# Reading the interface of a minibinder against a bacterial peptidylprolyl isomerase

The starting design was a helical minibinder of 77 residues, modeled against a bacterial peptidylprolyl isomerase, or possibly one domain of it.

Target sequence: MRASHILLEHKMKWPPSKQRHHRSQDDAERTMLEVRSRIVDGESFSDLAQTYSDCSSRSDGGDLGRFSHGQMVRKFSDAAFALEVGELSNLVHTEFGVHLILRTE

Starting design: SVEEIERLIDELVEAFERRDEPEAKELLKRLVDQVRETDDQEVLRKLKRVLERLAPQAEGDLMLPLYGTFEVIEEKQ

Backbone model:
């Protein structure tokens, strides 16, 4: 499959040396709900990824390329593979933060 | 195979040193597949130590496959 995502990072549990974000989980969730609503209302996923995402893929509109089930962290992989092509996920939580996922292939 | 995993580890470390993110992503995806097929605990512990060393350097797209690989190793230990 192929998917794009937006990540809003918050407190990370692993690895211990990666505690660098000050955003709370509640703040990440509130911001992502607003972003999701804007996408549903017609704003570009790609543009919002470039504006909001904490991942380097933001410069590619959030594109992660192709991957098979289980090649990504489990919570992300399970959520992504539950999507139909073209479907936008609800908020997906990982140890890195909160994601929105758009399945593109 | 143990030999394939050891080769992929060397390539992964080099990709991180060059900051070759596309190569590192592909190597991590291949490592996940090899780890699922391997029960050799010594090579899995070696890979786990390498991933723990590389994880602080990983950002963006590399975090998902890197921690995905780590999760598969944990399942086998």
């Amino acid at each position: 499959m192929r998917a794009s995502h937006i990540l809003l990072e918050h407190k990370m549990k692993w690895p211990p040396s990666k505690q660098r974000h000050h955003r709370s989980q509640d703040d990440a969730e509130r911001t992502m709900l607003e972003v999701r609503s804007r996408i549903v209302d017609g704003e570009s996923f790609s543009d919002l990824a470039q504006t909001y995402s904490d991942c380097s893929s933001r410069s590619d509109g959030g594109d992660l390329g192709r991957f098979s089930h289980g090649q990504m962290v489990r919570k992300f992989s399970d959520a992504a593979f539950a999507l139909e092509v073209g479907e936008l996920s609800n908020l997906v939580h990982t140890e890195f933060g909160v994601h929105l996922i758009l399945r593109t292939e | 195979s143990v030999e394939e995993i050891e080769r992929l580890i060397d390539e992964l470390v080099e990709a991180f040193e060059r900051r070759d993110e596309p190569e590192a992503k592909e190597l991590l995806k291949r490592l996940v597949d090899q780890v699922r097929e391997t029960d050799d605990q010594e090579v899995l512990r070696k890979l786990k130590r390498v991933l723990e060393r590389l994880a602080p350097q990983a950002e963006g797209d590399l975090m998902l496959p890197l921690y995905g690989t780590f999760e598969v190793i944990e399942e086998k230990q």

All structures here were computed, and every verdict on binding is a prediction drawn from a modeled interface, with nothing measured.

The binder sat mainly on its fourth helix. Its L64 lay among target L64, M72, F76 and F96 and made a backbone hydrogen bond with target V73. Nearby, binder M63 rested on target F96, and binder Y67 and F70 met target W14. Polar residues held either end of this helix: binder D61 hydrogen-bonded to target S57, while binder E71 bonded to the backbone of target R74 and binder E75 formed a salt bridge with that arginine. From the second helix, binder E21, K29, V32 and R36 reached target S56, R66, G70 and Q71.

Each trial mutated the binder and was compared with the working design, the best one up to that point.

## Trial 1: G to A at position 68

Changing G to A at position 68, in the fourth helix, was computed to be strongly favorable. The glycine had only grazed target M72 and V73, whereas the alanine packed against M72, although binder P65 lost its contact with that methionine. The added methyl group probably filled a small hydrophobic gap, and alanine also stabilizes a helix better than glycine does. This variant became the working design.

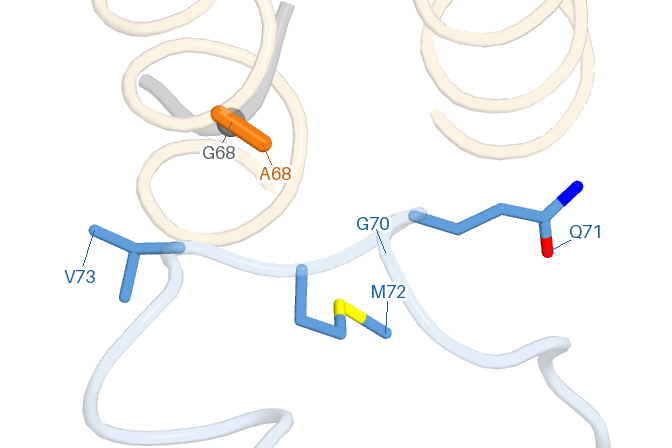
G to A at position 68 beside target G70, Q71, M72 and V73, with the old side chain in gray, the new one in orange and target residues in blue. These views use one predicted model apiece and draw its polar contacts as dashes; the text goes by what most predictions agree on, which may be fewer bonds.

## Trial 2: R to Q at position 36 and D to E at position 61

With R to Q at position 36 and D to E at position 61, predicted affinity fell. In the second helix, the arginine had hydrogen-bonded to the backbone of target G70, which the shorter glutamine scarcely reached. The aspartate had bonded to target H5, S56 and S57. The glutamate managed only a bond from its own backbone to target S56, and it brought its negative charge close to that of target D60. Either loss could have mattered, and the pair was dropped.

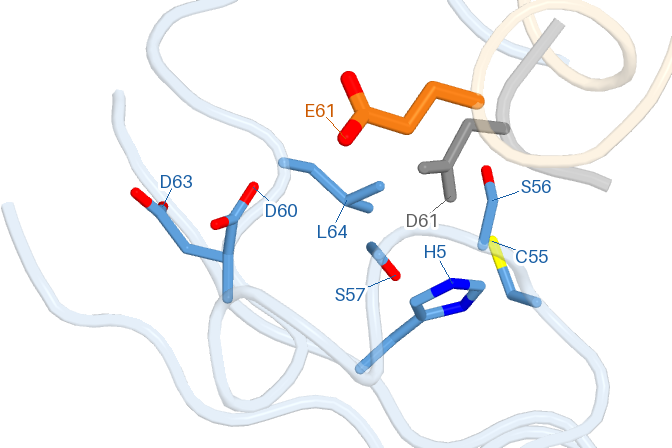
D to E at position 61, with target H5, C55, S56, S57 and D60 among the residues drawn.

## Trial 3: A to V at position 68

A to V at position 68 was predicted to diminish binding severely. The alanine had fitted against target M72, but the valine variant could not be placed on the target with any confidence, so its contacts could not be read. Valine branches close to the backbone and may have been too wide for this spot. Alanine stayed.

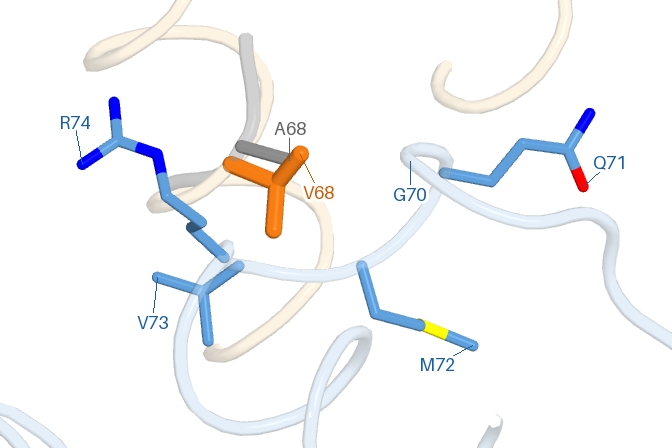
A to V at position 68, laid onto the earlier design's pose near target G70, Q71, M72, V73 and R74.

## Trial 4: P to D at position 56 and P to T at position 65

The variant combining P to D at position 56 with P to T at position 65 ranked far lower. Binder P56, in the third helix, had packed on target P15, and the aspartate bonded to target S17 instead. Threonine 65 in the binder lay more closely against target M72 than the proline had. However, the backbone bond between binder L64 and target V73 disappeared. The new contacts apparently did not make up for the displaced ones, and neither mutation was kept.

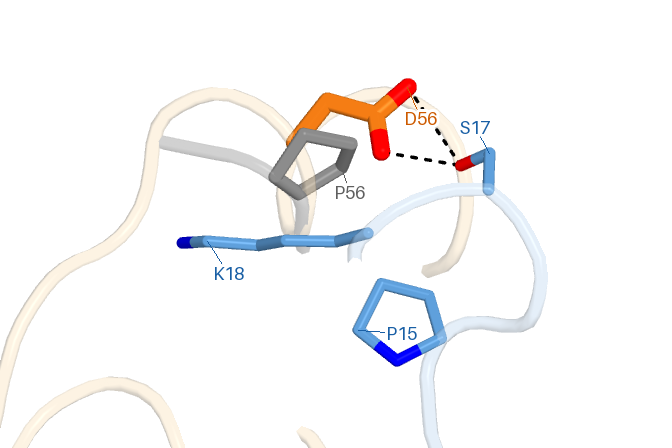
P to D at position 56, next to target P15, S17 and K18.

## Trial 5: D to A at position 33

Predicted affinity dropped steeply after D to A at position 33, in the second helix. In the working design, the aspartate hydrogen-bonded to target Q71, while the alanine had no stable contact with the target. A carboxylate is a good acceptor for a glutamine amide, and a methyl group cannot take that role. Since this mutation came alone, the bond was probably a valuable one. The aspartate was retained.

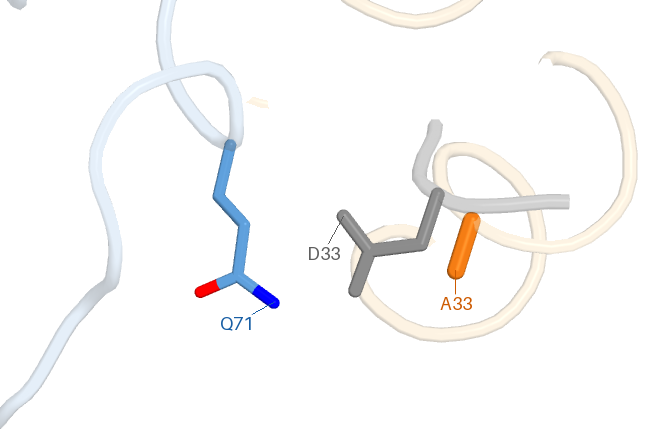
D to A at position 33, shown with target Q71.

## Trial 6: E to L at position 21 and E to H at position 75

Together, E to L at position 21 and E to H at position 75 were computed to be highly unfavorable. Binder E21 had bonded to target S56, and binder E75 had paired with target R74. Neither replacement held a contact, and binder D61 also lost its bonds to target S57. Leucine has no polar side-chain group and histidine lacks glutamate's negative charge, so either mutation could have contributed. Both were discarded.

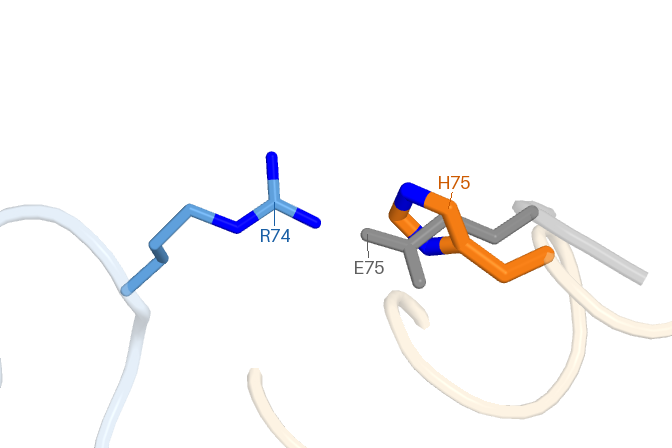
E to H at position 75, shown with target R74.

## Trial 7: E to D at position 59 and M to L at position 63

E to D at position 59 with M to L at position 63 was predicted to boost binding greatly. In the loop before the fourth helix, the glutamate had only brushed target K18 and S56. The shorter aspartate bonded to both the side chain and the backbone of that serine. Leucine kept the methionine's packing on target F96 but gave up target M12 and K18. The new hydrogen bonds offered a plausible explanation, though neither mutation was tested alone. Both entered the working design.

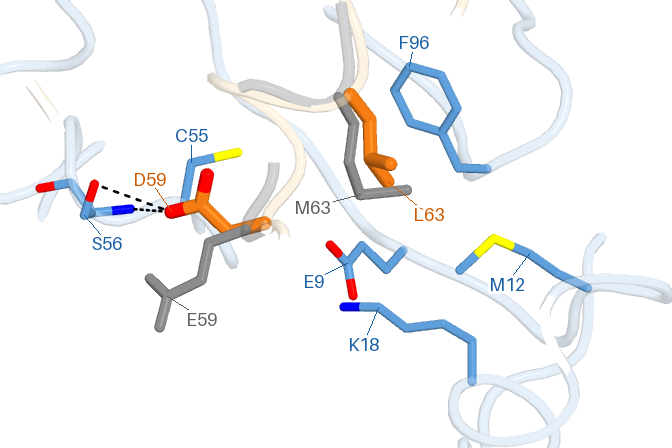
M to L at position 63 and E to D at position 59, among target E9, M12, K18, C55, S56 and F96.

## Trial 8: Q to E at position 34

Q to E at position 34 left predicted affinity essentially unchanged. Neither residue at this second-helix site made a lasting contact with the target, so the added charge presumably had little to interact with. The working design kept its glutamine.

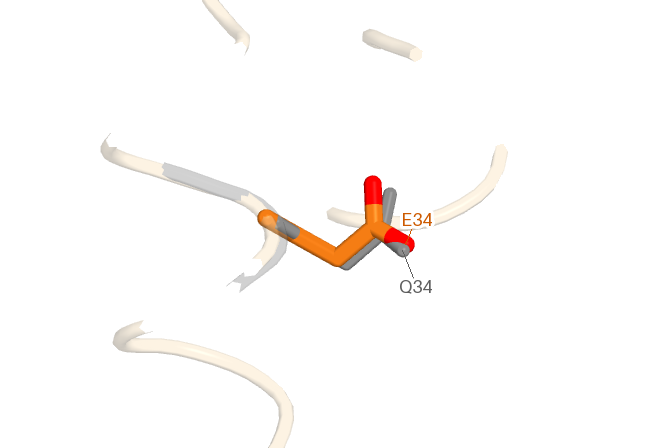
Q to E at position 34, with no target residue near enough to be drawn.

## Trial 9: P to V at position 56

The design with P to V at position 56 ranked lower. The proline ring had rested on target P15, while valine made only glancing contact with target P15, S17 and K18. Binder Y67 also lost its hydrogen bond to the backbone of target W14. Because valine is nonpolar too, the result suggested that proline's shape or backbone constraint mattered here. The proline remained.

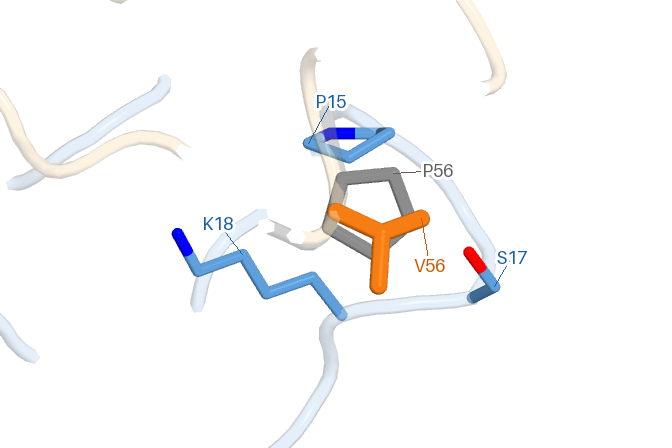
P to V at position 56, beside target P15, S17 and K18.

## Trial 10: D to S at position 61

D to S at position 61 brought a large fall in predicted affinity. The aspartate had bonded to target H5, S56 and S57 and packed against target C55, S57 and L64. Serine preserved only a bond to target S56. With the longer glutamate also unable to reproduce this network, the site appeared to need a carboxylate at aspartate's reach. The mutation was not carried forward.

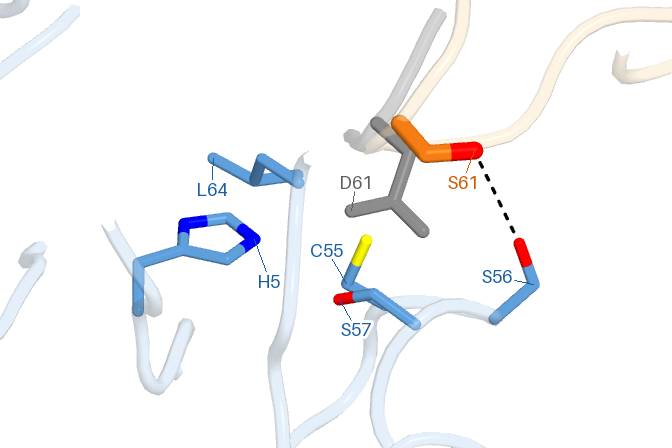
D to S at position 61, surrounded by target H5, C55, S56, S57 and L64.

## Trial 11: E to R at position 71

After E to R at position 71, the design ranked about level with the working design. The glutamate had packed on target V73 and bonded to the backbone of target R74, and the arginine held neither contact. Meanwhile, binder K29 gained contacts with target L64, F67 and Q71, which may have offset this and other losses. The glutamate was left in place.

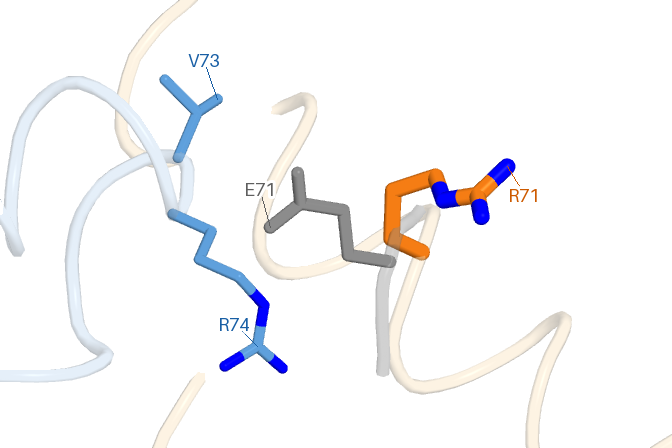
E to R at position 71, near target V73 and R74.

## Trial 12: A to M at position 68

A to M at position 68 was computed to be very unfavorable. The methionine extended beyond alanine's contact with target M72 to touch target Q71, V73 and R74 as well. Yet binder E52, P56 and L64 lost their packing on target W14, P15 and L64, respectively. The larger side chain seemed to shift the binder out of its seat, in line with a size limit suggested by valine. Alanine was kept.

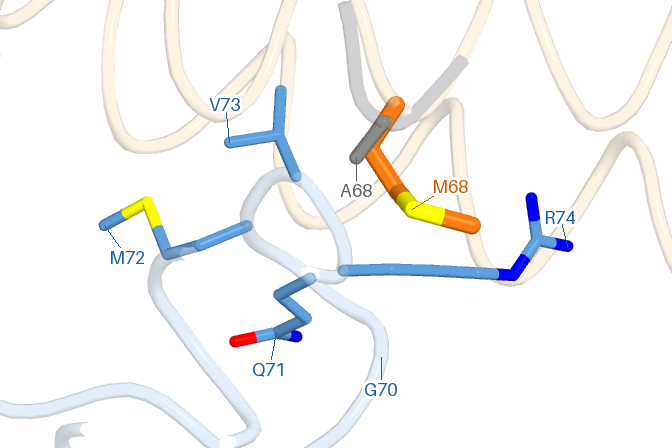
A to M at position 68, against target G70, Q71, M72, V73 and R74.

## Trial 13: E to R at position 71 and E to K at position 75

Pairing E to R at position 71 with E to K at position 75 sent predicted affinity sharply down. Both glutamates had engaged target R74, and the variant yielded no reliable bound structure. Positive charges facing an arginine would be expected to repel it. Since the mutation at 71 was tolerated alone, the lysine was the likelier cause, by itself or in combination. The pair was set aside.

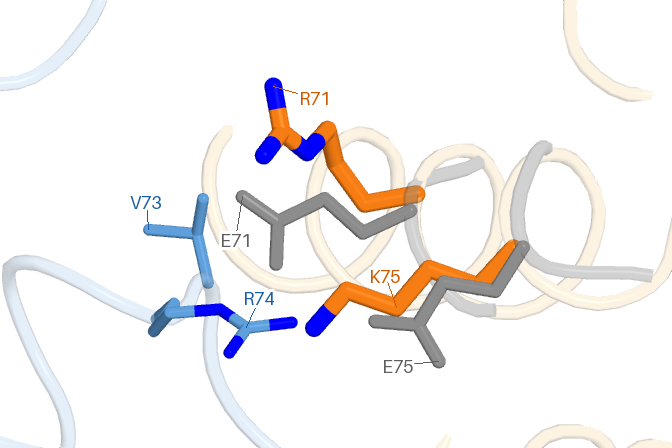
E to R at position 71 and E to K at position 75, laid onto the earlier design's pose by target V73 and R74.

## Trial 14: L to I at position 66

With L to I at position 66, in the fourth helix, predicted affinity rose. Neither side chain touched the target consistently, so the contacts did not explain the gain. A change in the binder's internal packing was one possibility. The isoleucine joined the working design.

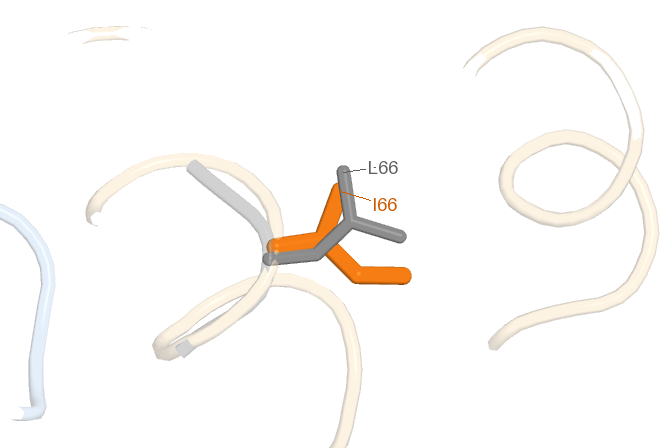
L to I at position 66, where no target residue lies close enough to be shown.

## Trial 15: D to E at position 59 and L to R at position 63

The combination of D to E at position 59 and L to R at position 63 ranked much lower. Restoring the glutamate removed the hydrogen bonds to target S56. The arginine still packed on target F96, and it added contact with target W14 and a salt bridge to target E9. These gains may have been outweighed by the lost bonds or by the cost of placing a charge among aromatic rings. Neither mutation was adopted.

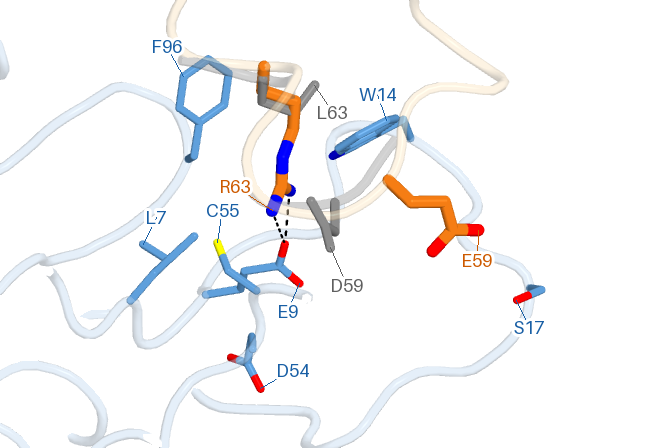
L to R at position 63 and D to E at position 59, with target E9, W14, C55 and F96 among the residues drawn.

## Trial 16: R to D at position 36 and P to K at position 56

R to D at position 36 together with P to K at position 56 was predicted to diminish binding. Aspartate could not donate the hydrogen bond that arginine had given to the backbone of target G70, and binder V32 lost contact with target Q71. Lysine only skimmed target P15, where the proline had packed. The cost could not be divided between the mutations, and both original residues stayed.

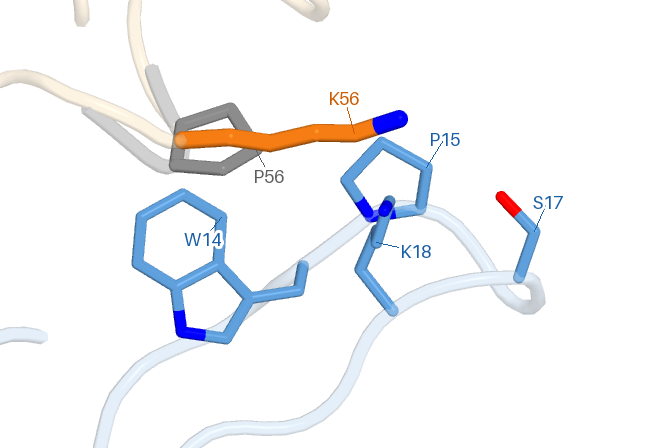
P to K at position 56, near target W14, P15, S17 and K18.

## Trial 17: E to M at position 71

E to M at position 71 was computed to be strongly unfavorable. The methionine lost the glutamate's bond to the backbone of target R74, but so had the tolerated arginine, so that loss was not a sufficient explanation. This time, the salt bridge from binder E75 to target R74 also broke. A nonpolar neighbor may have unsettled that pairing. The working design was unchanged.

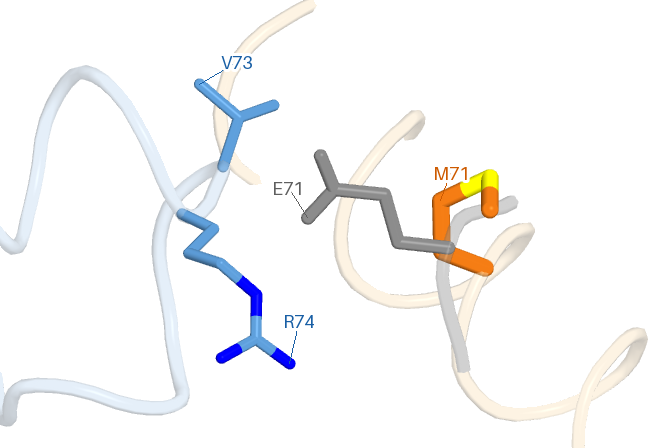
E to M at position 71, beside target V73 and R74.

## The resulting design

The best design overall came from trial 14. It carried E to D at position 59, M to L at position 63, L to I at position 66 and G to A at position 68. It ranked far higher than the starting design, and its interface was predicted with confidence.

Final design: SVEEIERLIDELVEAFERRDEPEAKELLKRLVDQVRETDDQEVLRKLKRVLERLAPQADGDLLLPIYATFEVIEEKQ

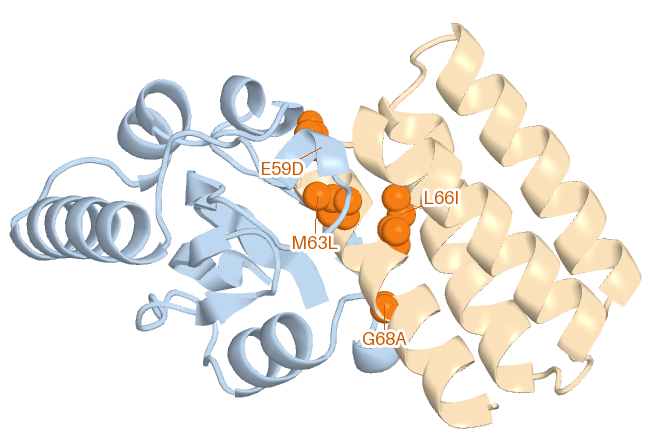
The whole final complex, with the target in pale blue, the binder in pale orange and the side chains that differ from the start as orange spheres.

## What this target wants from a binder

The predictions favor a close-fitting hydrophobic center on the fourth helix. Binder L63 and Y67 covered target F96, L64 sat among target L64, M72, F76 and F96, and F70 met target W14. Of these positions, only 63 was varied. Position 68 did best with alanine against target M72, since glycine seemed too small and valine and methionine too large. Away from direct contact, isoleucine was preferred to leucine at 66.

Around that center, the predictions favor polar side chains of the right length: aspartates at binder positions 59 and 61 for the site around target S56, and another at 33 for target Q71. They support proline at 56 against target P15, and a polar residue at 71 with glutamate at 75 beside target R74. Binder E21 and R36 also appear worth keeping, though they, like E75, were only changed in pairs.

The models argue against bulk at 68, resizing the aspartate at 61, methionine at 71, and positive charges at both 71 and 75. Added contacts did not rescue variants that disturbed those already holding the binder in place.